Side-chain swaps in a minibinder against 3-dehydroquinate dehydratase

How does a small helical protein cover a largely greasy surface while satisfying the charges and backbone groups scattered across it? That was the problem posed to a 68-residue minibinder by a site on bacterial 3-dehydroquinate dehydratase. Every structure here was modelled, and every verdict on binding was a prediction from those models, with nothing measured.

The target had this sequence: MRLREGTTKWNFAFINGPNMGQLGKRQGAVFGAVSSLADVNAMVDEFADEIGVSVTHFQSDAESDILHFIHETGASVDGYLINPAGLTWFGLATRDALIDTGVPYMEVHFANVSTWKENTNPGRPDLQSLFSHTATGVFEGMLHHGYLAAVLALALGLDDKGFLNGSQAGEER

The binder began as: KTMLEKVADYMQAALSIGNVRNFRILVRMFNPVMRLLGGRYSPEDRRAIAEAARLIAEFRRRYPGVPL

A model of the two together, with the target as the first chain:
Amino acid sequence: MRLREGTTKWNFAFINGPNMGQLGKRQGAVFGAVSSLADVNAMVDEFADEIGVSVTHFQSDAESDILHFIHETGASVDGYLINPAGLTWFGLATRDALIDTGVPYMEVHFANVSTWKENTNPGRPDLQSLFSHTATGVFEGMLHHGYLAAVLALALGLDDKGFLNGSQAGEER
Amino acid sequence: KTMLEKVADYMQAALSIGNVRNFRILVRMFNPVMRLLGGRYSPEDRRAIAEAARLIAEFRRRYPGVPL
């Protein structure tokens, strides 16, 4: 039985940024038991069916491809999920394209990217994601669980727009 | 796994890495999922509800003063 039976079947697009096509083949083995992006997408598809939403997957190593995808889908989706990958700190065009669609988006990461500076780039100034302050929510460091959690959160947020009105609202009214 | 078990697993994962933002969102997701179930809780769901309560208590101990 589907969890959200009788609710709106939201249509999402799930974007994975540069180099995510190499998931499961990359050095460091920080991605858990997942062996490929196709495996993650299959888990998302199964979960989307379970909660009654549609998900279209897109991945490219080229920001221009991601921009064109957003331009082509923006009028037809109810929301986005994005793992910006390497675009996290430099993808202003992608972030602006998401904002311009007028629909909400969730930011996700497999790894806890907030700590990468200490481990991979010693001495580099602390840089926040360009996406986080305009995203409806952020999940990082939870491997594939973050992908599933983000899909559910986006669906619940569309079901009740007050749901994800966190610290910005202060005292909830 | 049931949906409540999955959300509780996500709460555990967020807590284990100290991601306060992730944990707060996941806690807020728990009640809407319970409402979608309409009060029909399996034994697995009831265990997940108890586990979520335990994780919230642990969060409050680790991060006193952080609102949920």

Each mutant was compared with the best design up to that point, which I'll call the parent.

We begin in the binder's second helix with p.Leu36Phe, whose predicted interface was far worse than the parent's. The leucine had rested against target Leu3 and Arg4, whereas the mutant could not be placed reliably. Perhaps a rigid ring fitted that spot poorly.

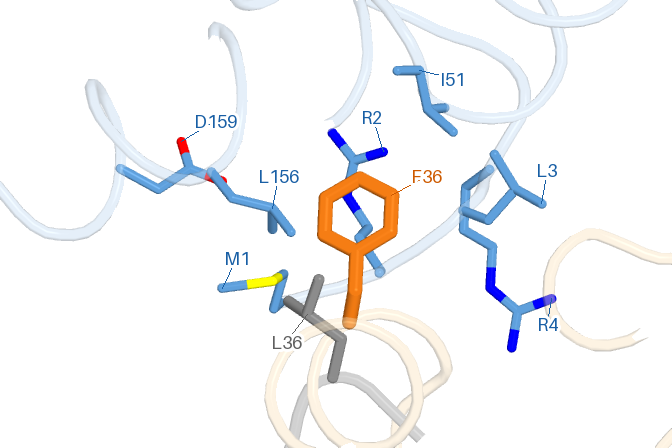
The p.Leu36Phe swap, with the old side chain gray, the new one orange, and target residues including Leu3 and Arg4 blue. Each close-up shows one of several predicted models, with close polar atoms joined by dashes; the description keeps to bonds found in a majority of the models.

With p.Met3Val, in the first helix, the modelled association improved greatly. Methionine had touched target Leu3, Phe47, Glu50, Ile51 and Leu152; valine kept the first three. Elsewhere, binder Asn22 gained a hydrogen bond to the backbone of target Val138, while binder Tyr10 left target Met142. The compact side chain may have let the binder settle better. This mutant became the parent.

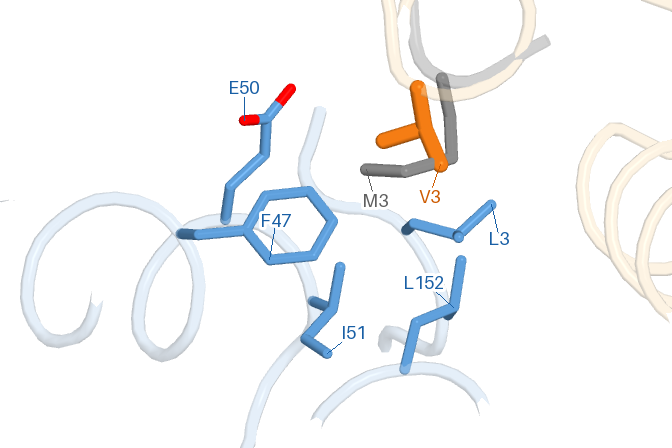
Here p.Met3Val appears beside target Leu3, Phe47 and Glu50.

The swap p.Val3Leu was predicted to make a much looser binder. Valine's fit against target Leu3, Phe47 and Glu50 gave way to an uncertain placement. Since leucine is also greasy, size or shape was the likely cause.

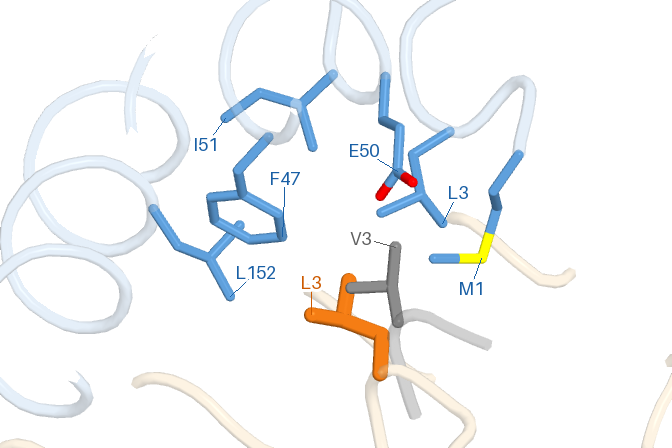
Target Leu3, Phe47 and Ile51 surround p.Val3Leu.

When p.Val3Tyr was introduced, computed binding weakened sharply. No dependable complex emerged, suggesting that valine's niche beside target Leu3 and Phe47 could not take a large ring.

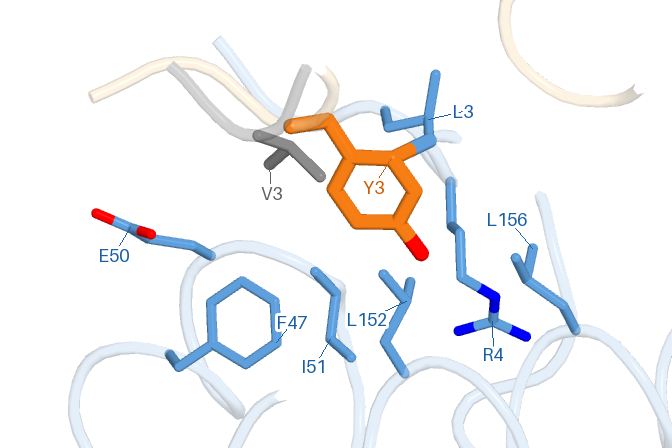
A view of p.Val3Tyr with target Leu3, Phe47 and Leu152.

For p.Tyr10Arg, binding was expected to fall far below the parent's. This first-helix tyrosine had lain against target His145, Leu148 and Ala149, and the mutant found no convincing arrangement. A long, charged side chain was probably costly to bury on that mostly nonpolar patch.

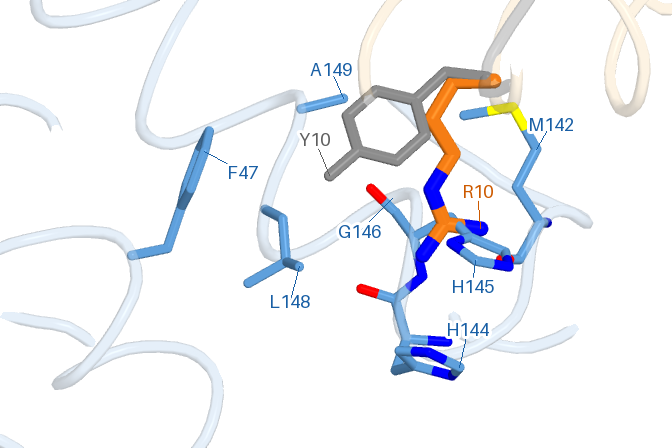
Laid onto the parent's pose, p.Tyr10Arg faces target His145, Leu148 and Ala149.

Against the parent, p.Met29Ile came out far worse in the prediction. From the second helix, methionine had reached target Leu152, Ala153, Leu156 and Phe163. Isoleucine lost the last two, and other contacts slipped, including binder Asn22's bond to target Val138. Methionine's length and flexibility apparently mattered here.

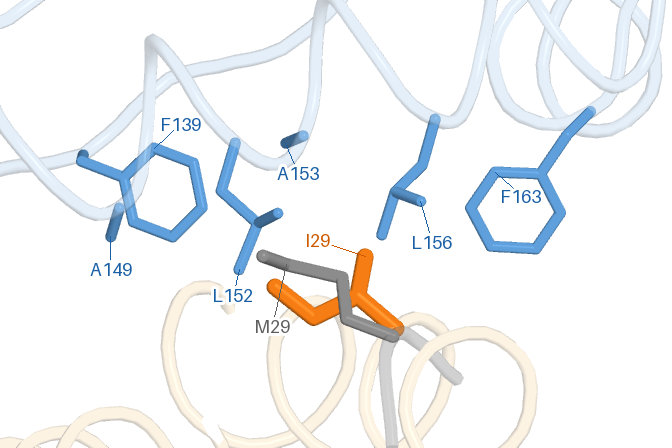
The p.Met29Ile swap among target Leu152, Ala153, Leu156 and Phe163.

The computed interface for p.Val33Tyr was much poorer than the parent's. This second-helix valine had touched target Leu3; with tyrosine, the binder had no trustworthy position, plausibly because the ring crowded the interface.

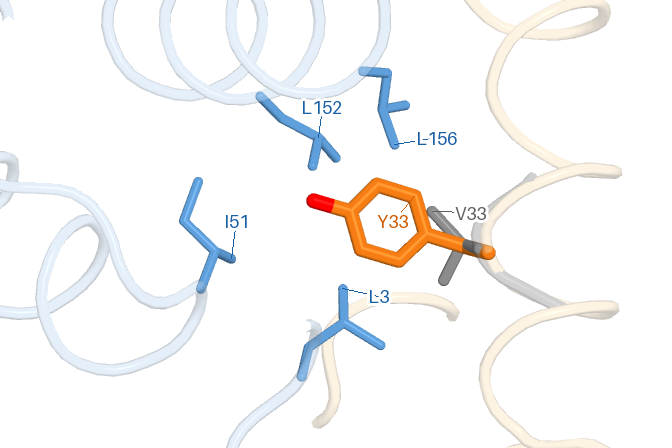
An overlay of p.Val33Tyr on the parent's pose, near target Leu3 and Leu152.

With p.Val3Asn, predicted association deteriorated badly, and the model gave no firm placement. Asparagine is close to valine in size, but its amide favors water or hydrogen-bond partners, so it probably made a poor neighbor for target Leu3 and Phe47.

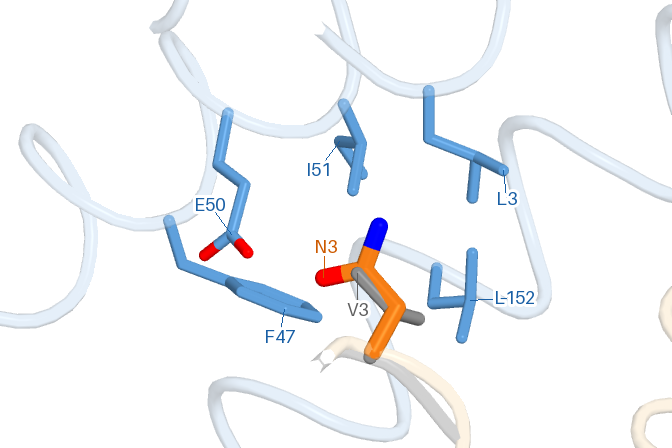
In the parent's pose, p.Val3Asn is drawn with target Leu3, Phe47 and Glu50.

The swap p.Asn22Tyr gave what was modelled as a far looser binder. This second-helix asparagine had hydrogen-bonded to the backbone of target Val138 and Glu140 while touching Phe139. The mutant's placement was unreliable, presumably because tyrosine could not reproduce a small amide's pairing with that strand.

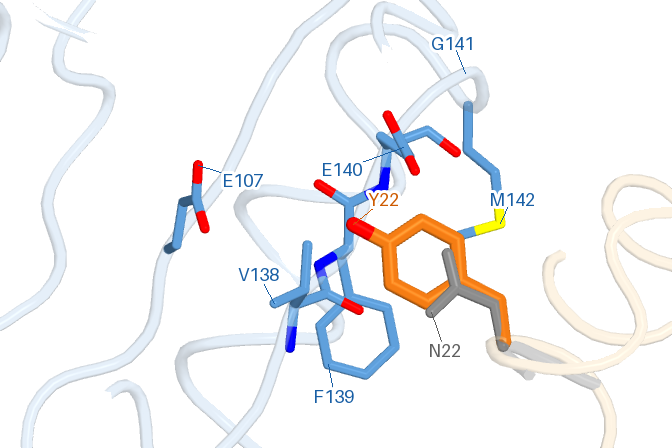
Target Val138, Phe139 and Glu140 with p.Asn22Tyr, superimposed on the parent's pose.

When p.Val33Ala went in, predicted binding weakened greatly. Valine had met target Leu3, and trimming it left no credible complex. Taken with the tyrosine result, this suggested that the position needed an intermediate size.

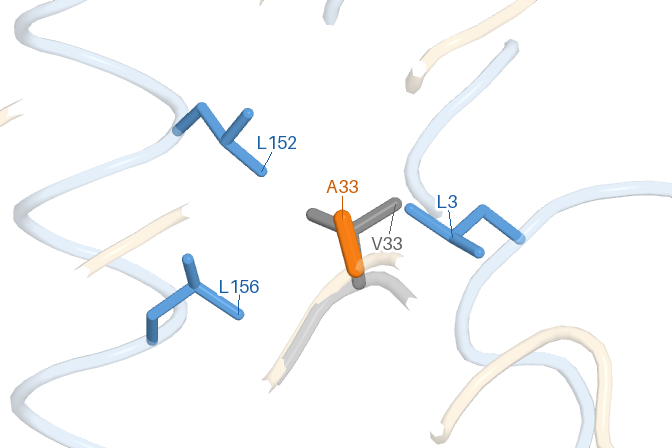
Set in the parent's pose, p.Val33Ala appears with target Leu3, Leu152 and Leu156.

For p.Ile25Tyr, in the second helix, binding was expected to decrease. Tyrosine kept isoleucine's contact with target Phe139 and added Gly137, so the contacts alone did not explain the loss.

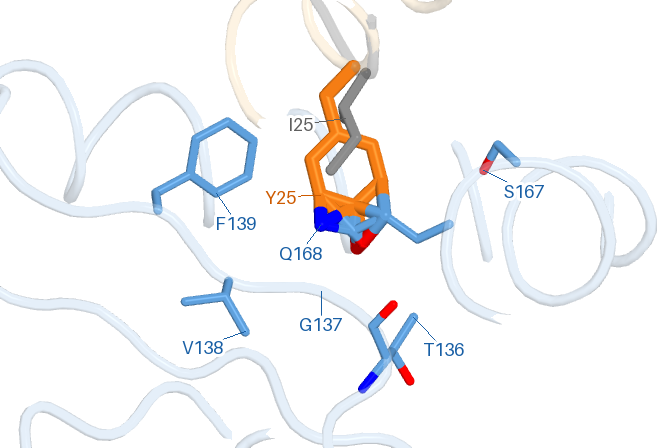
A close view of p.Ile25Tyr by target Gly137 and Phe139.

Tried on the parent carrying Val3, p.Leu36Phe was computed to be far worse. The ring retained target Leu3 and Arg4 and added Thr7 and Leu156. Binder Arg28 gained a hydrogen bond to the backbone of target Phe163, but binder Ala13 lost target Met142. Making room for the ring may have disturbed the fit elsewhere.

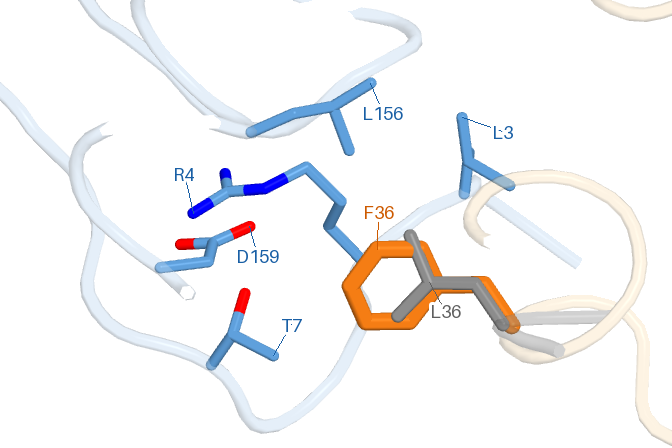
Target Leu3, Arg4, Thr7 and Leu156 around p.Leu36Phe.

The predicted interface for p.Val3Thr was worse than the parent's. Threonine held target Leu3 and Phe47 but lost Glu50, while binder Arg28 again bonded to the backbone of target Phe163. Because threonine nearly matches valine's shape, the likely cost was a hydroxyl in greasy surroundings.

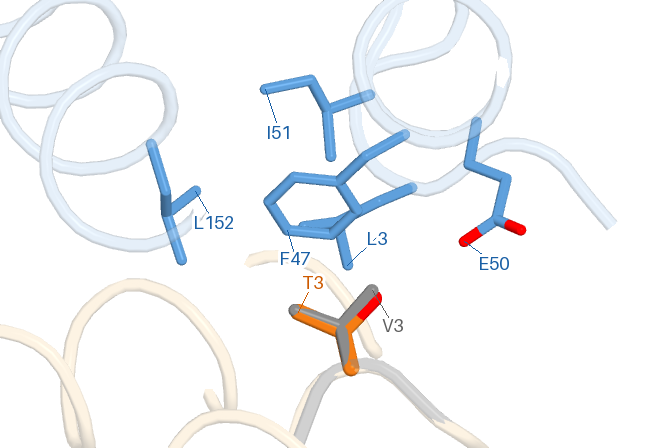
The p.Val3Thr swap next to target Leu3, Phe47 and Glu50.

With p.Leu36His, modelled association deteriorated. Histidine kept target Leu3, exchanged Arg4 for Met1, and hydrogen-bonded to Asp159. That polar bond apparently did not repay the loss of leucine's aliphatic packing.

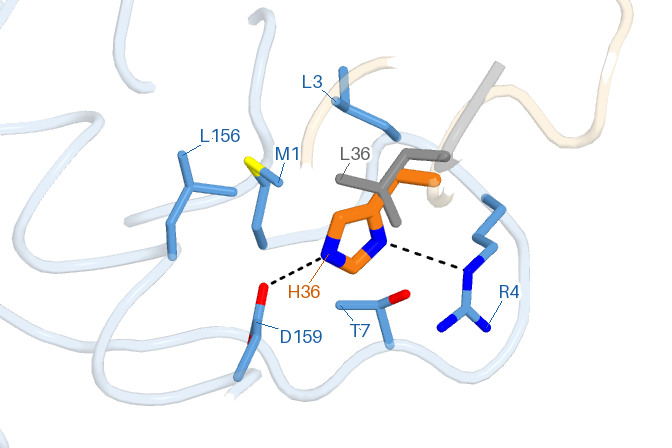
Here p.Leu36His is shown with target Met1, Leu3 and Asp159.

The swap p.Ile25Glu was predicted to loosen binding. Isoleucine had leaned on target Phe139, whereas glutamate only grazed it and Val138. A carboxylate was probably a poor cover for that ring, even with binder Arg28 gaining its bond to the target backbone.

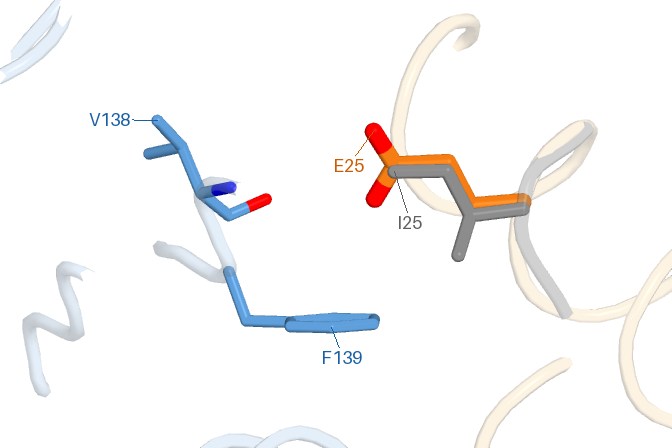
A view of p.Ile25Glu alongside target Val138 and Phe139.

When p.Tyr10Ala was introduced, computed binding improved. Tyrosine's packing against target His145, Leu148 and Ala149 went, and alanine merely brushed Met142 and His145. But binder Ala13 now reached target His145, binder Met29 reached target Ala149, and binder Val3 traded target Glu50 for Ile51. Removing bulk seemingly let these other residues nestle in. This mutant became the parent.

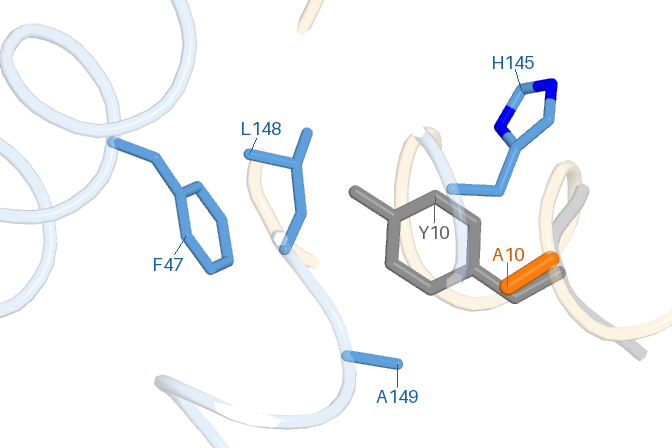
The p.Tyr10Ala swap opposite target His145, Leu148 and Ala149.

For p.Asp9Asn, in the first helix, binding was expected to stay about level. Both side chains only skimmed target His145, so the charge probably mattered little. New contacts from binder Lys6 to target Leu148 and binder Arg28 to target Ser167 brought no clear benefit, and the swap was not kept.

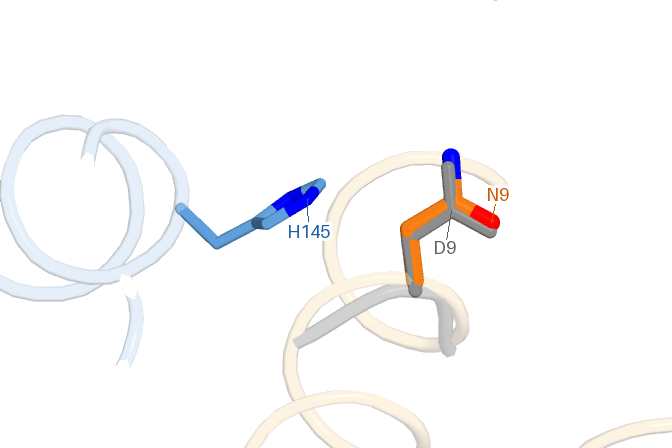
Target His145 is drawn beside p.Asp9Asn.

Compared with the parent carrying Ala10, p.Val3Leu was predicted to be worse. Leucine touched target Leu3, Phe47 and Ile51, as valine had, and added a backbone hydrogen bond with target Glu50. Those contacts did not explain the decline, though it fitted a preference for valine's compact shape.

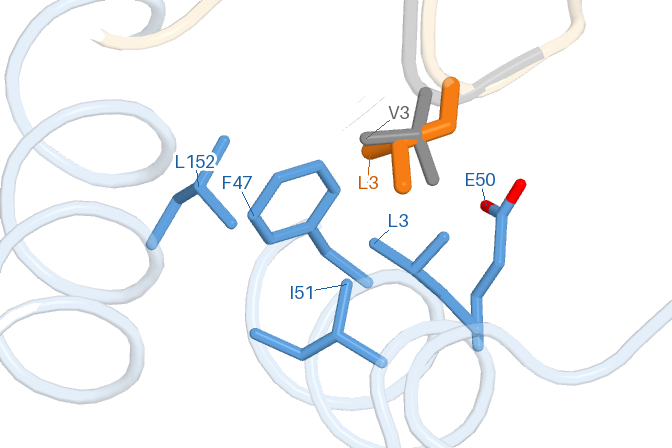
A close view of p.Val3Leu with target Leu3, Phe47, Glu50 and Ile51.

The best design overall therefore carried p.Met3Val/p.Tyr10Ala. Its interface was modelled with confidence, and it was predicted to bind far better than the start.

Its sequence was: KTVLEKVADAMQAALSIGNVRNFRILVRMFNPVMRLLGGRYSPEDRRAIAEAARLIAEFRRRYPGVPL

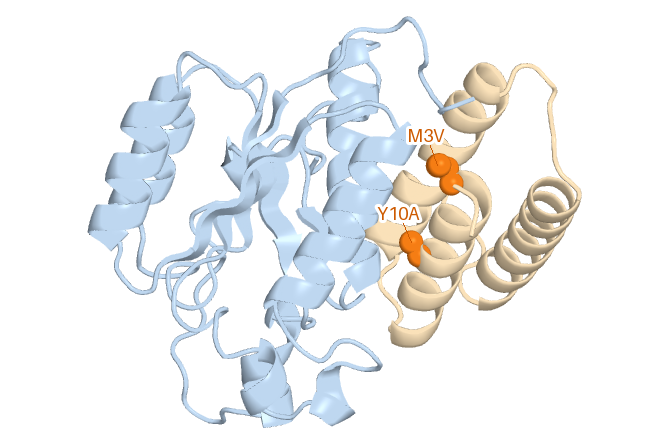
The whole final complex, with the target pale blue, the binder pale orange and the p.Met3Val/p.Tyr10Ala side chains as orange spheres.

So what did this target want? On the binder's first helix, the predictions favored compact, nonpolar side chains: valine at position 3, against target Leu3, Phe47 and Ile51, and alanine at 10, near target His145. Binder Lys6 formed a salt bridge with target Glu50, though it was never varied.

On the second helix, they favored asparagine at 22 to pair with the target's strand backbone, isoleucine at 25 to cover target Phe139, and flexible methionine at 29 to reach target Leu156 and Phe163. Valine at 33 and leucine at 36 completed the packing around target Leu3. The predictions argued against rings at binder positions 3, 22, 25, 33 and 36, polar groups at 3, the charges tried at 10 and 25, and shorter side chains at 29 and 33. Above all, they favored a side chain that fitted its place over one that simply touched more of the target.